An arginine projects from a helix of the bacterial ribonuclease VapC and lies against the framework of a nanobody, among aromatic side chains. VapC is the target here, and the nanobody is the binder. All structures and outcomes described are model predictions, and none comes from experiment.

Target sequence: MTGFLLDTNILSELTRAEPDSGVLAFLDDESDDVWLPSVAVYEAEYGLRLLPVGRRRDLLVASYASILATYSQRVLPFDRAAAEWAANLRAHARRVGRHVDLGDVLIAGTARANDLAVATRNVKDFEPLDVDVLNPWDSS

Starting nanobody sequence: EVQLVESGGGLVQPGRSLTLSCAASGFSLKNHPKGWYRQAPGKQRELVAAINAIGTNYADSVKGRFTISRDNAKNSIYLQMNSLRPEDTALYYCAALPDDDDSLYWGQGTQVTVSS

The predicted pose of the binder on its target:
Amino acid sequence: MTGFLLDTNILSELTRAEPDSGVLAFLDDESDDVWLPSVAVYEAEYGLRLLPVGRRRDLLVASYASILATYSQRVLPFDRAAAEWAANLRAHARRVGRHVDLGDVLIAGTARANDLAVATRNVKDFEPLDVDVLNPWDSS
Amino acid sequence: EVQLVESGGGLVQPGRSLTLSCAASGFSLKNHPKGWYRQAPGKQRELVAAINAIGTNYADSVKGRFTISRDNAKNSIYLQMNSLRPEDTALYYCAALPDDDDSLYWGQGTQVTVSS
């Protein structure tokens, strides 16, 4: 199956006033083949809760909620298969002396369990995790 | 000059409908997070509806009755307000969030009054 698991930075890009045209084109071109990891939902929700209370936060909360609702049937869980993959990928990275962020490991595990590539701005963060990666900012 | 101009407010009876419009000039609304707020007398300004590049969101009090939409060719957003109630009486504001700014752009507002 060819498809893409979206890293959290894709969601952040969609809330910007001027999202990157490559990202928008990528999401339009791949509209039937994109998925969200549950970790990205967690990261987005956590980031919103750190913002100062006010009208700007209210708009951003509503904006993220609309994005998540749009993808509501395409959120993939961090399930047992994803956990087994994540453990394997993280252990390998450690054996070859590479530090990896836990969030990236969980996303990579979810991607491998579902035979997906990861769409992200931070290609190098996934480099030690043996997962296919695409940077939509570079595909313009 | 950046400007947001609302229109379409008025006096209507309960159960009727109104459509509000907001036209932007001096910048593109296209993909900005944007929406409608309202402020009833003596209350805080509250978000009613929001729209972005891919979706919409509504306050619980208006869900199912109000619909936000956009027309990128006219650089405008709209609020269709159906089944209006007296508690919807408020000054309605259009707002947009500029890139990397802590401040919202605001219109001056359009009054909606729902009264028999």

Numbering runs sequentially along each chain and follows no antibody scheme. The arginine is target Arg55, which meets binder Tyr37, Arg45, Leu104 and Trp106. The target's helical surface continues through Leu59 to Ala62, Ser63 and Ser66, where CDR2 sits, while CDR1 and CDR3 reach a target loop spanning Arg16 to Pro19. Each design adds one mutation to the current lead, the best design so far.

In the p.Asn57Trp design, the predicted interaction with the target is greatly strengthened over the start. Both side chains at this CDR2 position rest on target Ala62. The broad indole probably covers that small nonpolar patch more fully than asparagine can. This design becomes the current lead.

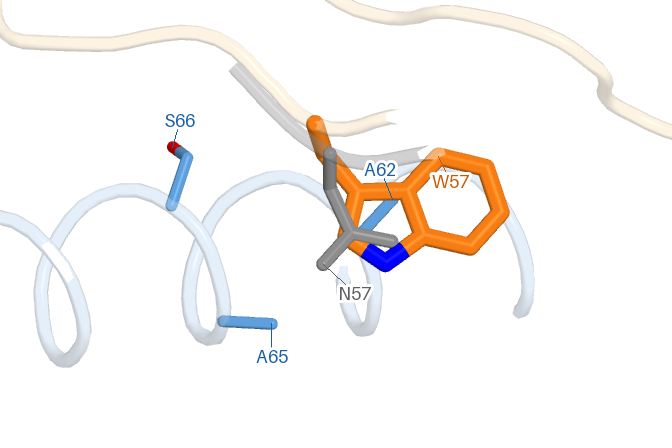
The p.Asn57Trp site, with the old side chain gray, the new one orange, and target Ala62, Ala65 and Ser66 blue. Only one of the repeated predictions is pictured each time, with dashes for its possible hydrogen bonds; only those that persist from model to model count as bonds in the text.

Against the current lead, p.Lys34Ser wins on predicted binding. Either CDR1 residue only grazes target Leu59, although binder Leu47 gains contact with target Asp58. Removing a long, charged chain beside a leucine may let the surfaces settle together. The mutation is carried forward.

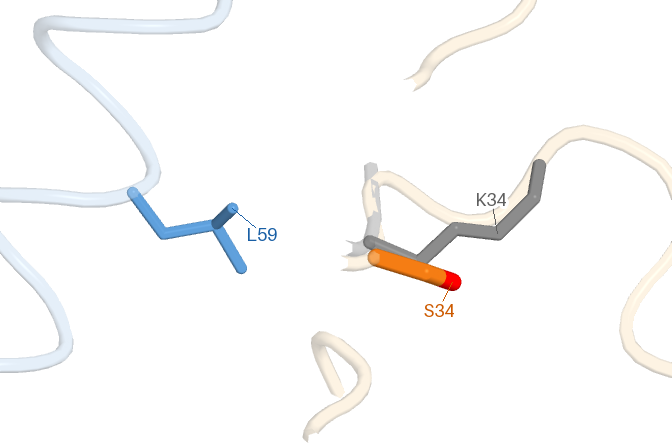
The p.Lys34Ser mutation beside target Leu59.

The computed affinity of p.Gly35Glu comes out far behind that of the current lead. Gly35 of CDR1 lightly brushes target Leu59, and glutamate leaves the complex without a reliable model. There is probably too little room here for a side chain.

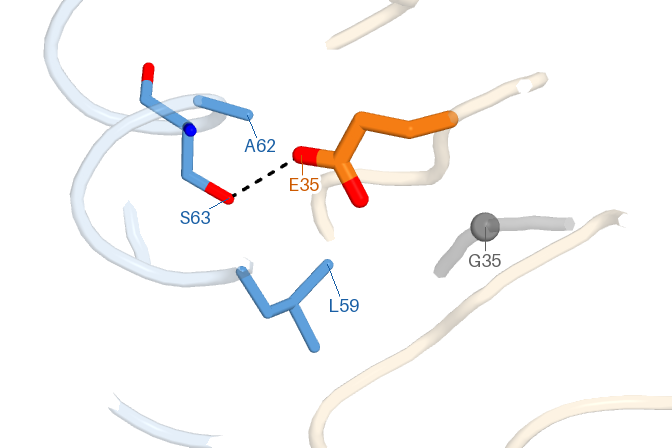
The p.Gly35Glu mutation with target Leu59, Ala62 and Ser63.

With p.Leu104Asp, the binder is predicted to underperform the current lead. This CDR3 leucine lies against target Arg55, Arg56 and Leu59, whereas aspartate hardly reaches Arg55. Binder Tyr37 gains a hydrogen bond to target Asp58, but CDR1 loses some contacts with the target loop. The arginines' hydrocarbon stems seem to matter more here than their charge.

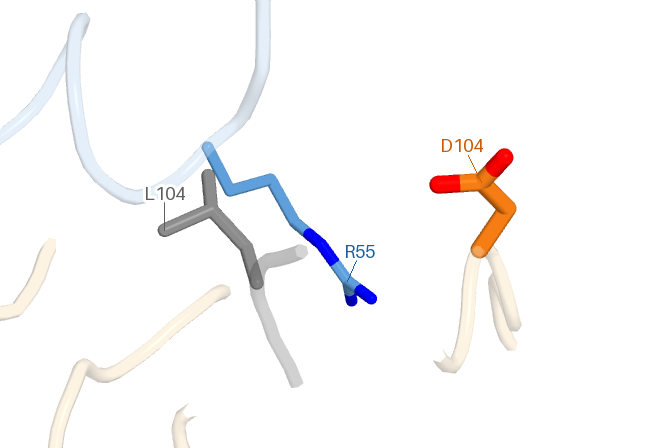
The p.Leu104Asp mutation near target Arg55, with the old binder laid onto the new pose.

With p.Ser34Ala, binding is expected to stay level with the current lead. Alanine, like serine, just skims target Leu59, suggesting that small size matters more than the hydroxyl. Elsewhere, binder Asp100 gains a salt bridge to target Arg16, while binder His32 loses its backbone hydrogen bond to target Ala17. Serine stays.

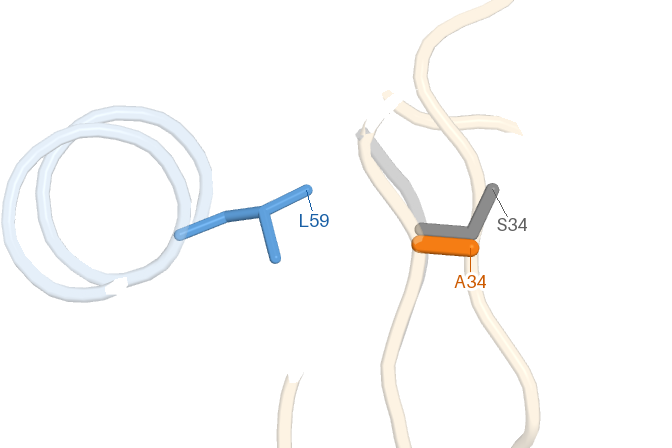
The p.Ser34Ala mutation beside target Leu59.

In the p.Gly35Arg design, the modelled interaction is greatly weakened. Glycine's faint contact with target Leu59 gives way to a complex that cannot be placed with confidence. Since both charges fare badly, crowding is the likelier cause.

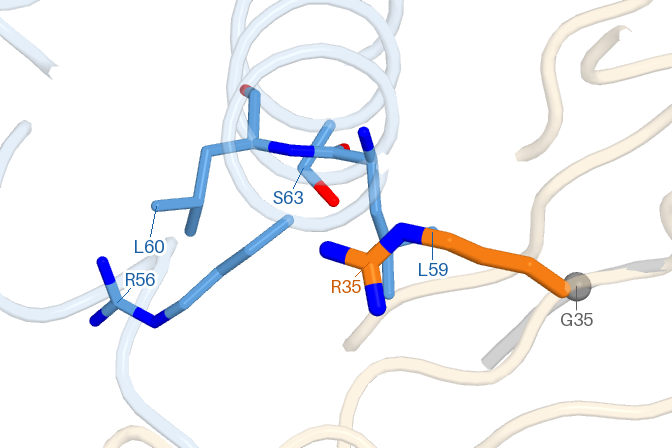
The p.Gly35Arg variant laid onto the earlier design's pose, with target Arg56, Leu59, Leu60 and Ser63.

Against the current lead, p.Leu97Val loses heavily on predicted binding. Leu97 of CDR3 spans the target's loop, at Arg16 and Ala17, and its helix, at Arg56 and Leu60. The shorter valine contacts only Leu59 and Leu60 on the helix, and binder Pro33 also loses target Arg16 and Ala17. A bridge between loop and helix appears important.

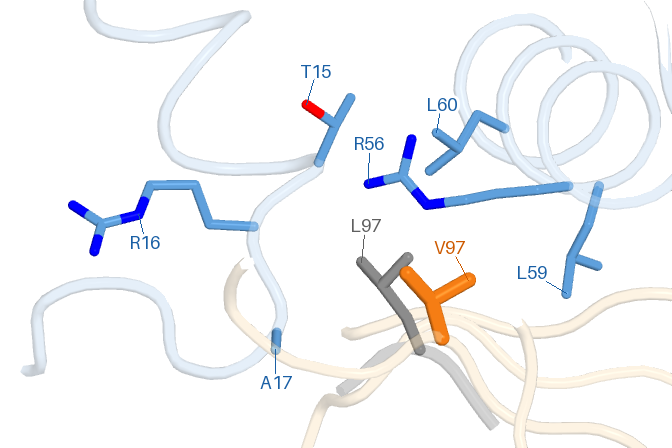
The p.Leu97Val mutation among target Arg16, Ala17, Arg56, Leu59 and Leu60.

The computed affinity of p.Thr56Ser comes out even with the current lead. Both residues at this CDR2 position make only glancing contact with target Ser66, so threonine's methyl group seems to add little. Threonine is retained.

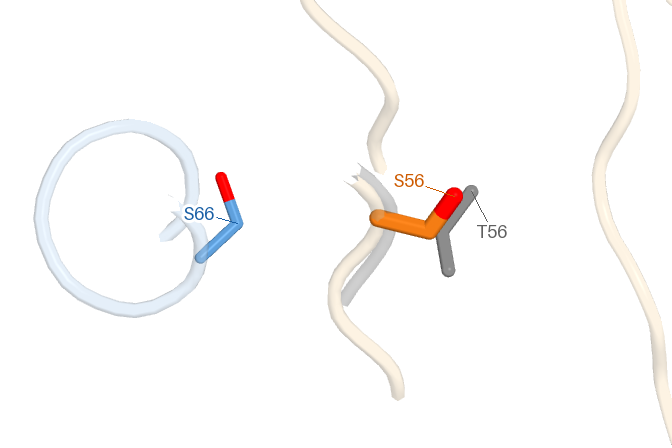
The p.Thr56Ser mutation beside target Ser66.

With p.Gly55Gln, the binder is predicted to underperform the current lead by a wide margin. Gly55 of CDR2 sits just within reach of target Ser66, and the glutamine design yields no dependable binding geometry. The loop may need glycine's compactness or its unusual backbone angles.

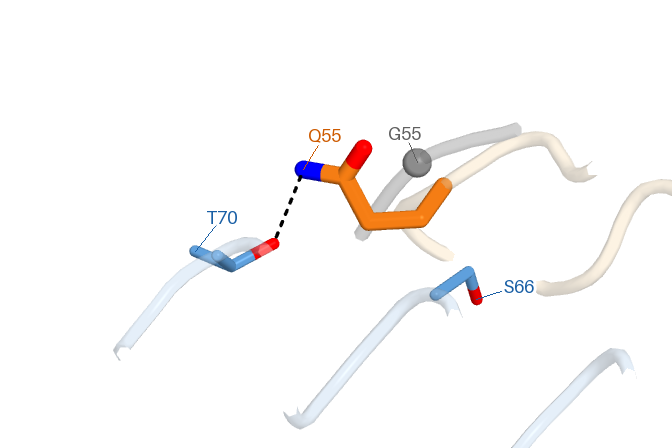
The p.Gly55Gln mutation with target Ser66 and Thr70.

Once p.Gly35Leu is introduced, binding is expected to fall far below that of the current lead. A nonpolar residue might seem a good partner for target Leu59, which glycine scarcely meets, but no trustworthy pose emerges. Acidic, basic and hydrophobic replacements all point to a lack of space.

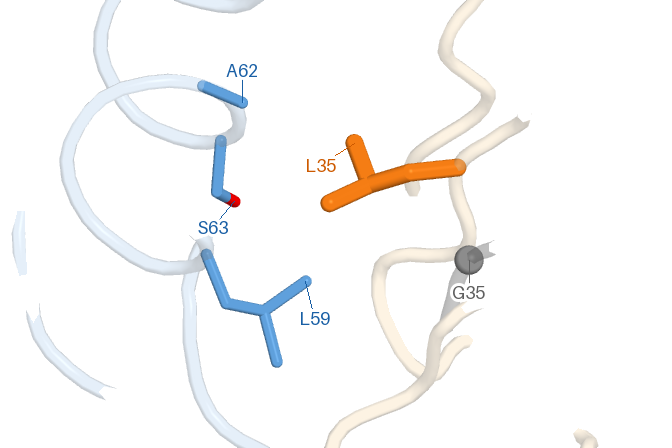
The p.Gly35Leu mutation with target Leu59, Ala62 and Ser63.

In the p.Ala53Val design, the predicted interaction is preserved. Valine turns a marginal CDR2 contact with target Leu24 into fuller packing, which shows that an added hydrophobic contact need not improve a design. Alanine stays.

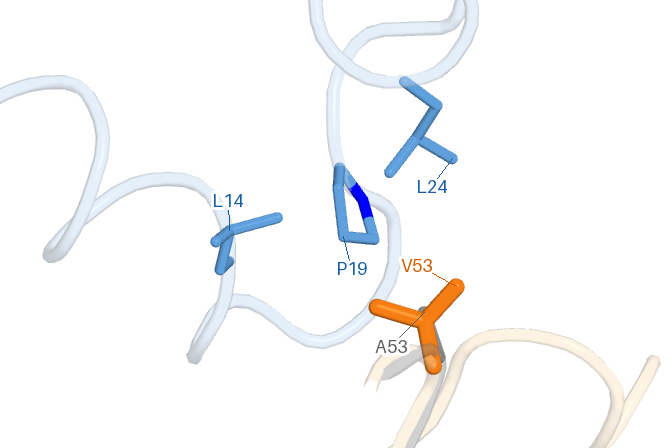
The p.Ala53Val mutation with target Leu14, Pro19 and Leu24.

Against the current lead, p.Thr56Leu ties on predicted binding. Leucine engages target Ser66 no more than threonine does, and gains and losses elsewhere apparently cancel. The position tolerates both smaller and larger residues, and the lead is unchanged.

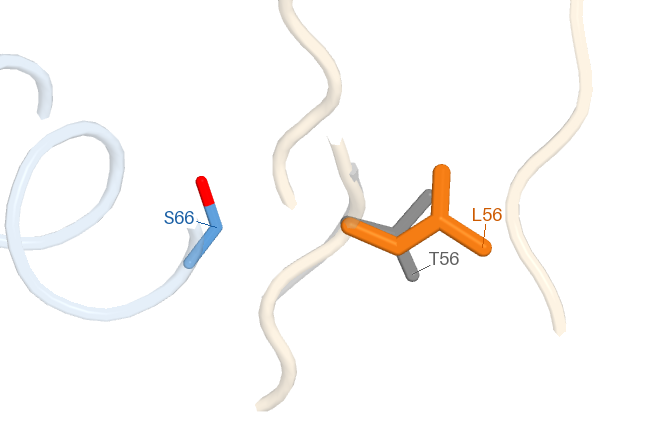
The p.Thr56Leu mutation beside target Ser66.

The computed affinity of p.Asn52Tyr comes out behind the current lead. Asn52 of CDR2 forms hydrogen bonds with target Ser66 and the backbone of Ser63. Tyrosine bonds to the backbone of Leu59 and Ser63 and covers more of the helix, but gives up the bond to Ser66. Its bulk may also shift the binder, since His32, Leu47 and Ile54 all lose contacts.

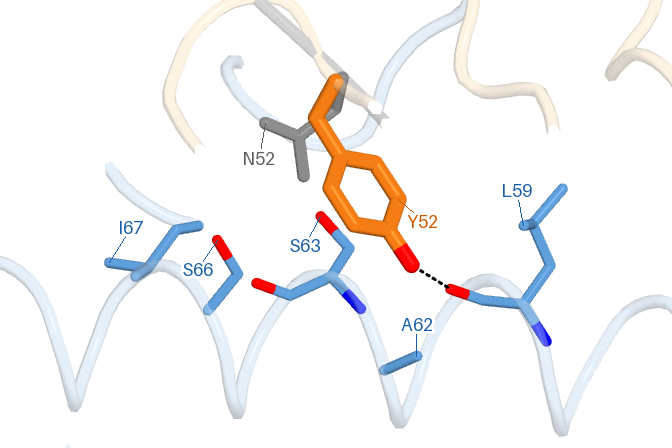
The p.Asn52Tyr mutation with target Leu59, Ala62, Ser63, Ser66 and Ile67.

With p.His32Arg, the binder is predicted to outperform the current lead. His32 of CDR1 rests against target Ala17 and Glu18 and shares a backbone hydrogen bond with Ala17. Arginine loses that bond but stays against Ala17 and forms a salt bridge with Glu18. The charge pairing plausibly explains the gain, and the mutation is carried forward.

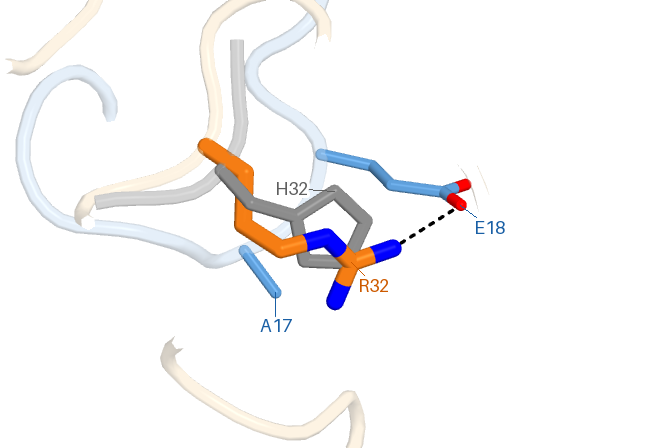
The p.His32Arg mutation with target Ala17 and Glu18.

Once p.Leu97Ile is introduced, binding is expected to stay level with the current lead. Isoleucine gives up target Arg16 and Arg56, gains Leu59, and keeps Ala17 and Leu60. Unlike valine, it still connects loop to helix, which may be why it is tolerated. Leucine is retained.

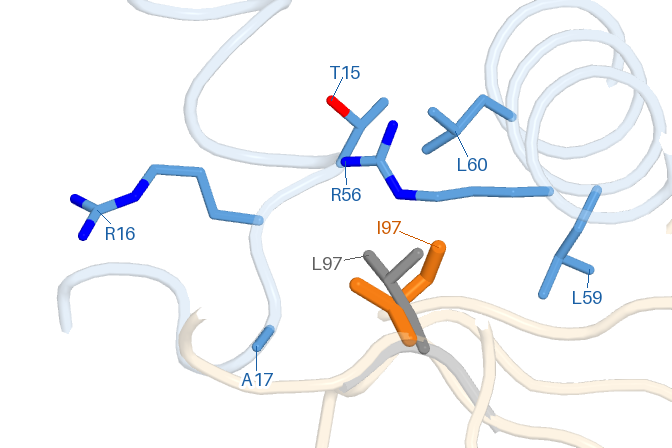
The p.Leu97Ile mutation among target Arg16, Ala17, Arg56, Leu59 and Leu60.

In the p.Pro98Arg design, the modelled interaction is preserved. This CDR3 proline only brushes target Ala17, and arginine adds an equally faint contact with target Arg56. The position appears peripheral, and proline stays.

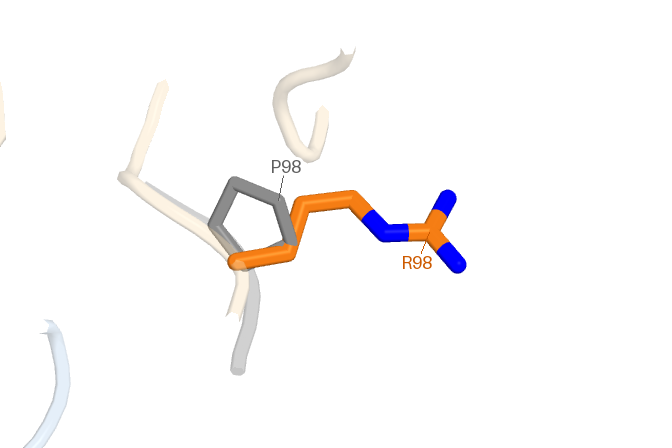
The p.Pro98Arg mutation, with no target residue close enough to be drawn.

Against the current lead, p.Gly55Pro loses heavily on predicted binding. A backbone hydrogen bond to target Ser66 replaces glycine's slight touch, so the contacts do not explain the loss. As with glutamine, the loop may miss glycine's small size or backbone freedom.

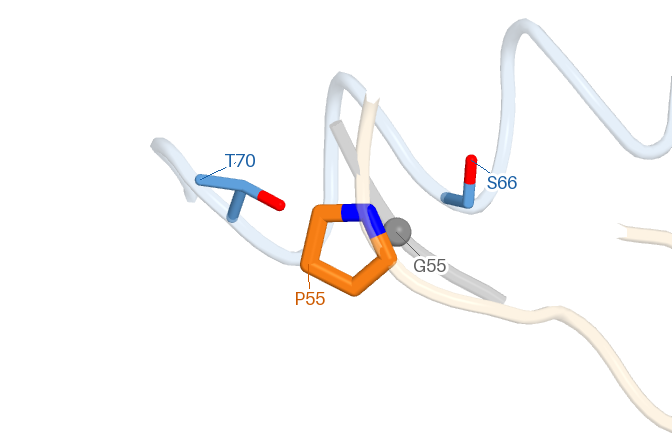
The p.Gly55Pro mutation with target Ser66 and Thr70.

The best design overall is p.His32Arg + p.Lys34Ser + p.Asn57Trp. Its interface is confidently modelled, and it is predicted to bind far better than the start.

Final sequence: EVQLVESGGGLVQPGRSLTLSCAASGFSLKNRPSGWYRQAPGKQRELVAAINAIGTWYADSVKGRFTISRDNAKNSIYLQMNSLRPEDTALYYCAALPDDDDSLYWGQGTQVTVSS

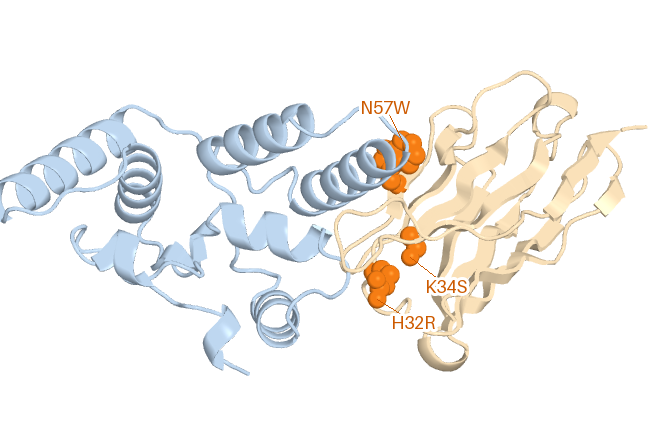
The final complex, with the target pale blue, the binder pale orange, and side chains that differ from the start as orange spheres.

The predictions favor a binder that holds the target's helix and neighboring loop together. On the helix, they favor a large aromatic residue at binder position 57 over target Ala62, a compact hydrogen-bonding asparagine at 52 beside target Ser63 and Ser66, and leucine at 104 against target Arg55, Arg56 and Leu59. Toward the loop, they favor arginine at 32 to pair with target Glu18, and leucine or isoleucine at 97 to reach from target Leu60 to Ala17.

Small residues are preferred elsewhere in the binder: serine or alanine at 34, and glycine at 35 and 55. Positions 53, 56 and 98 accept the replacements tried without predicted benefit. The changes to avoid are replacing either glycine, shortening residue 97, putting an acid at 104, and setting a bulky ring at 52.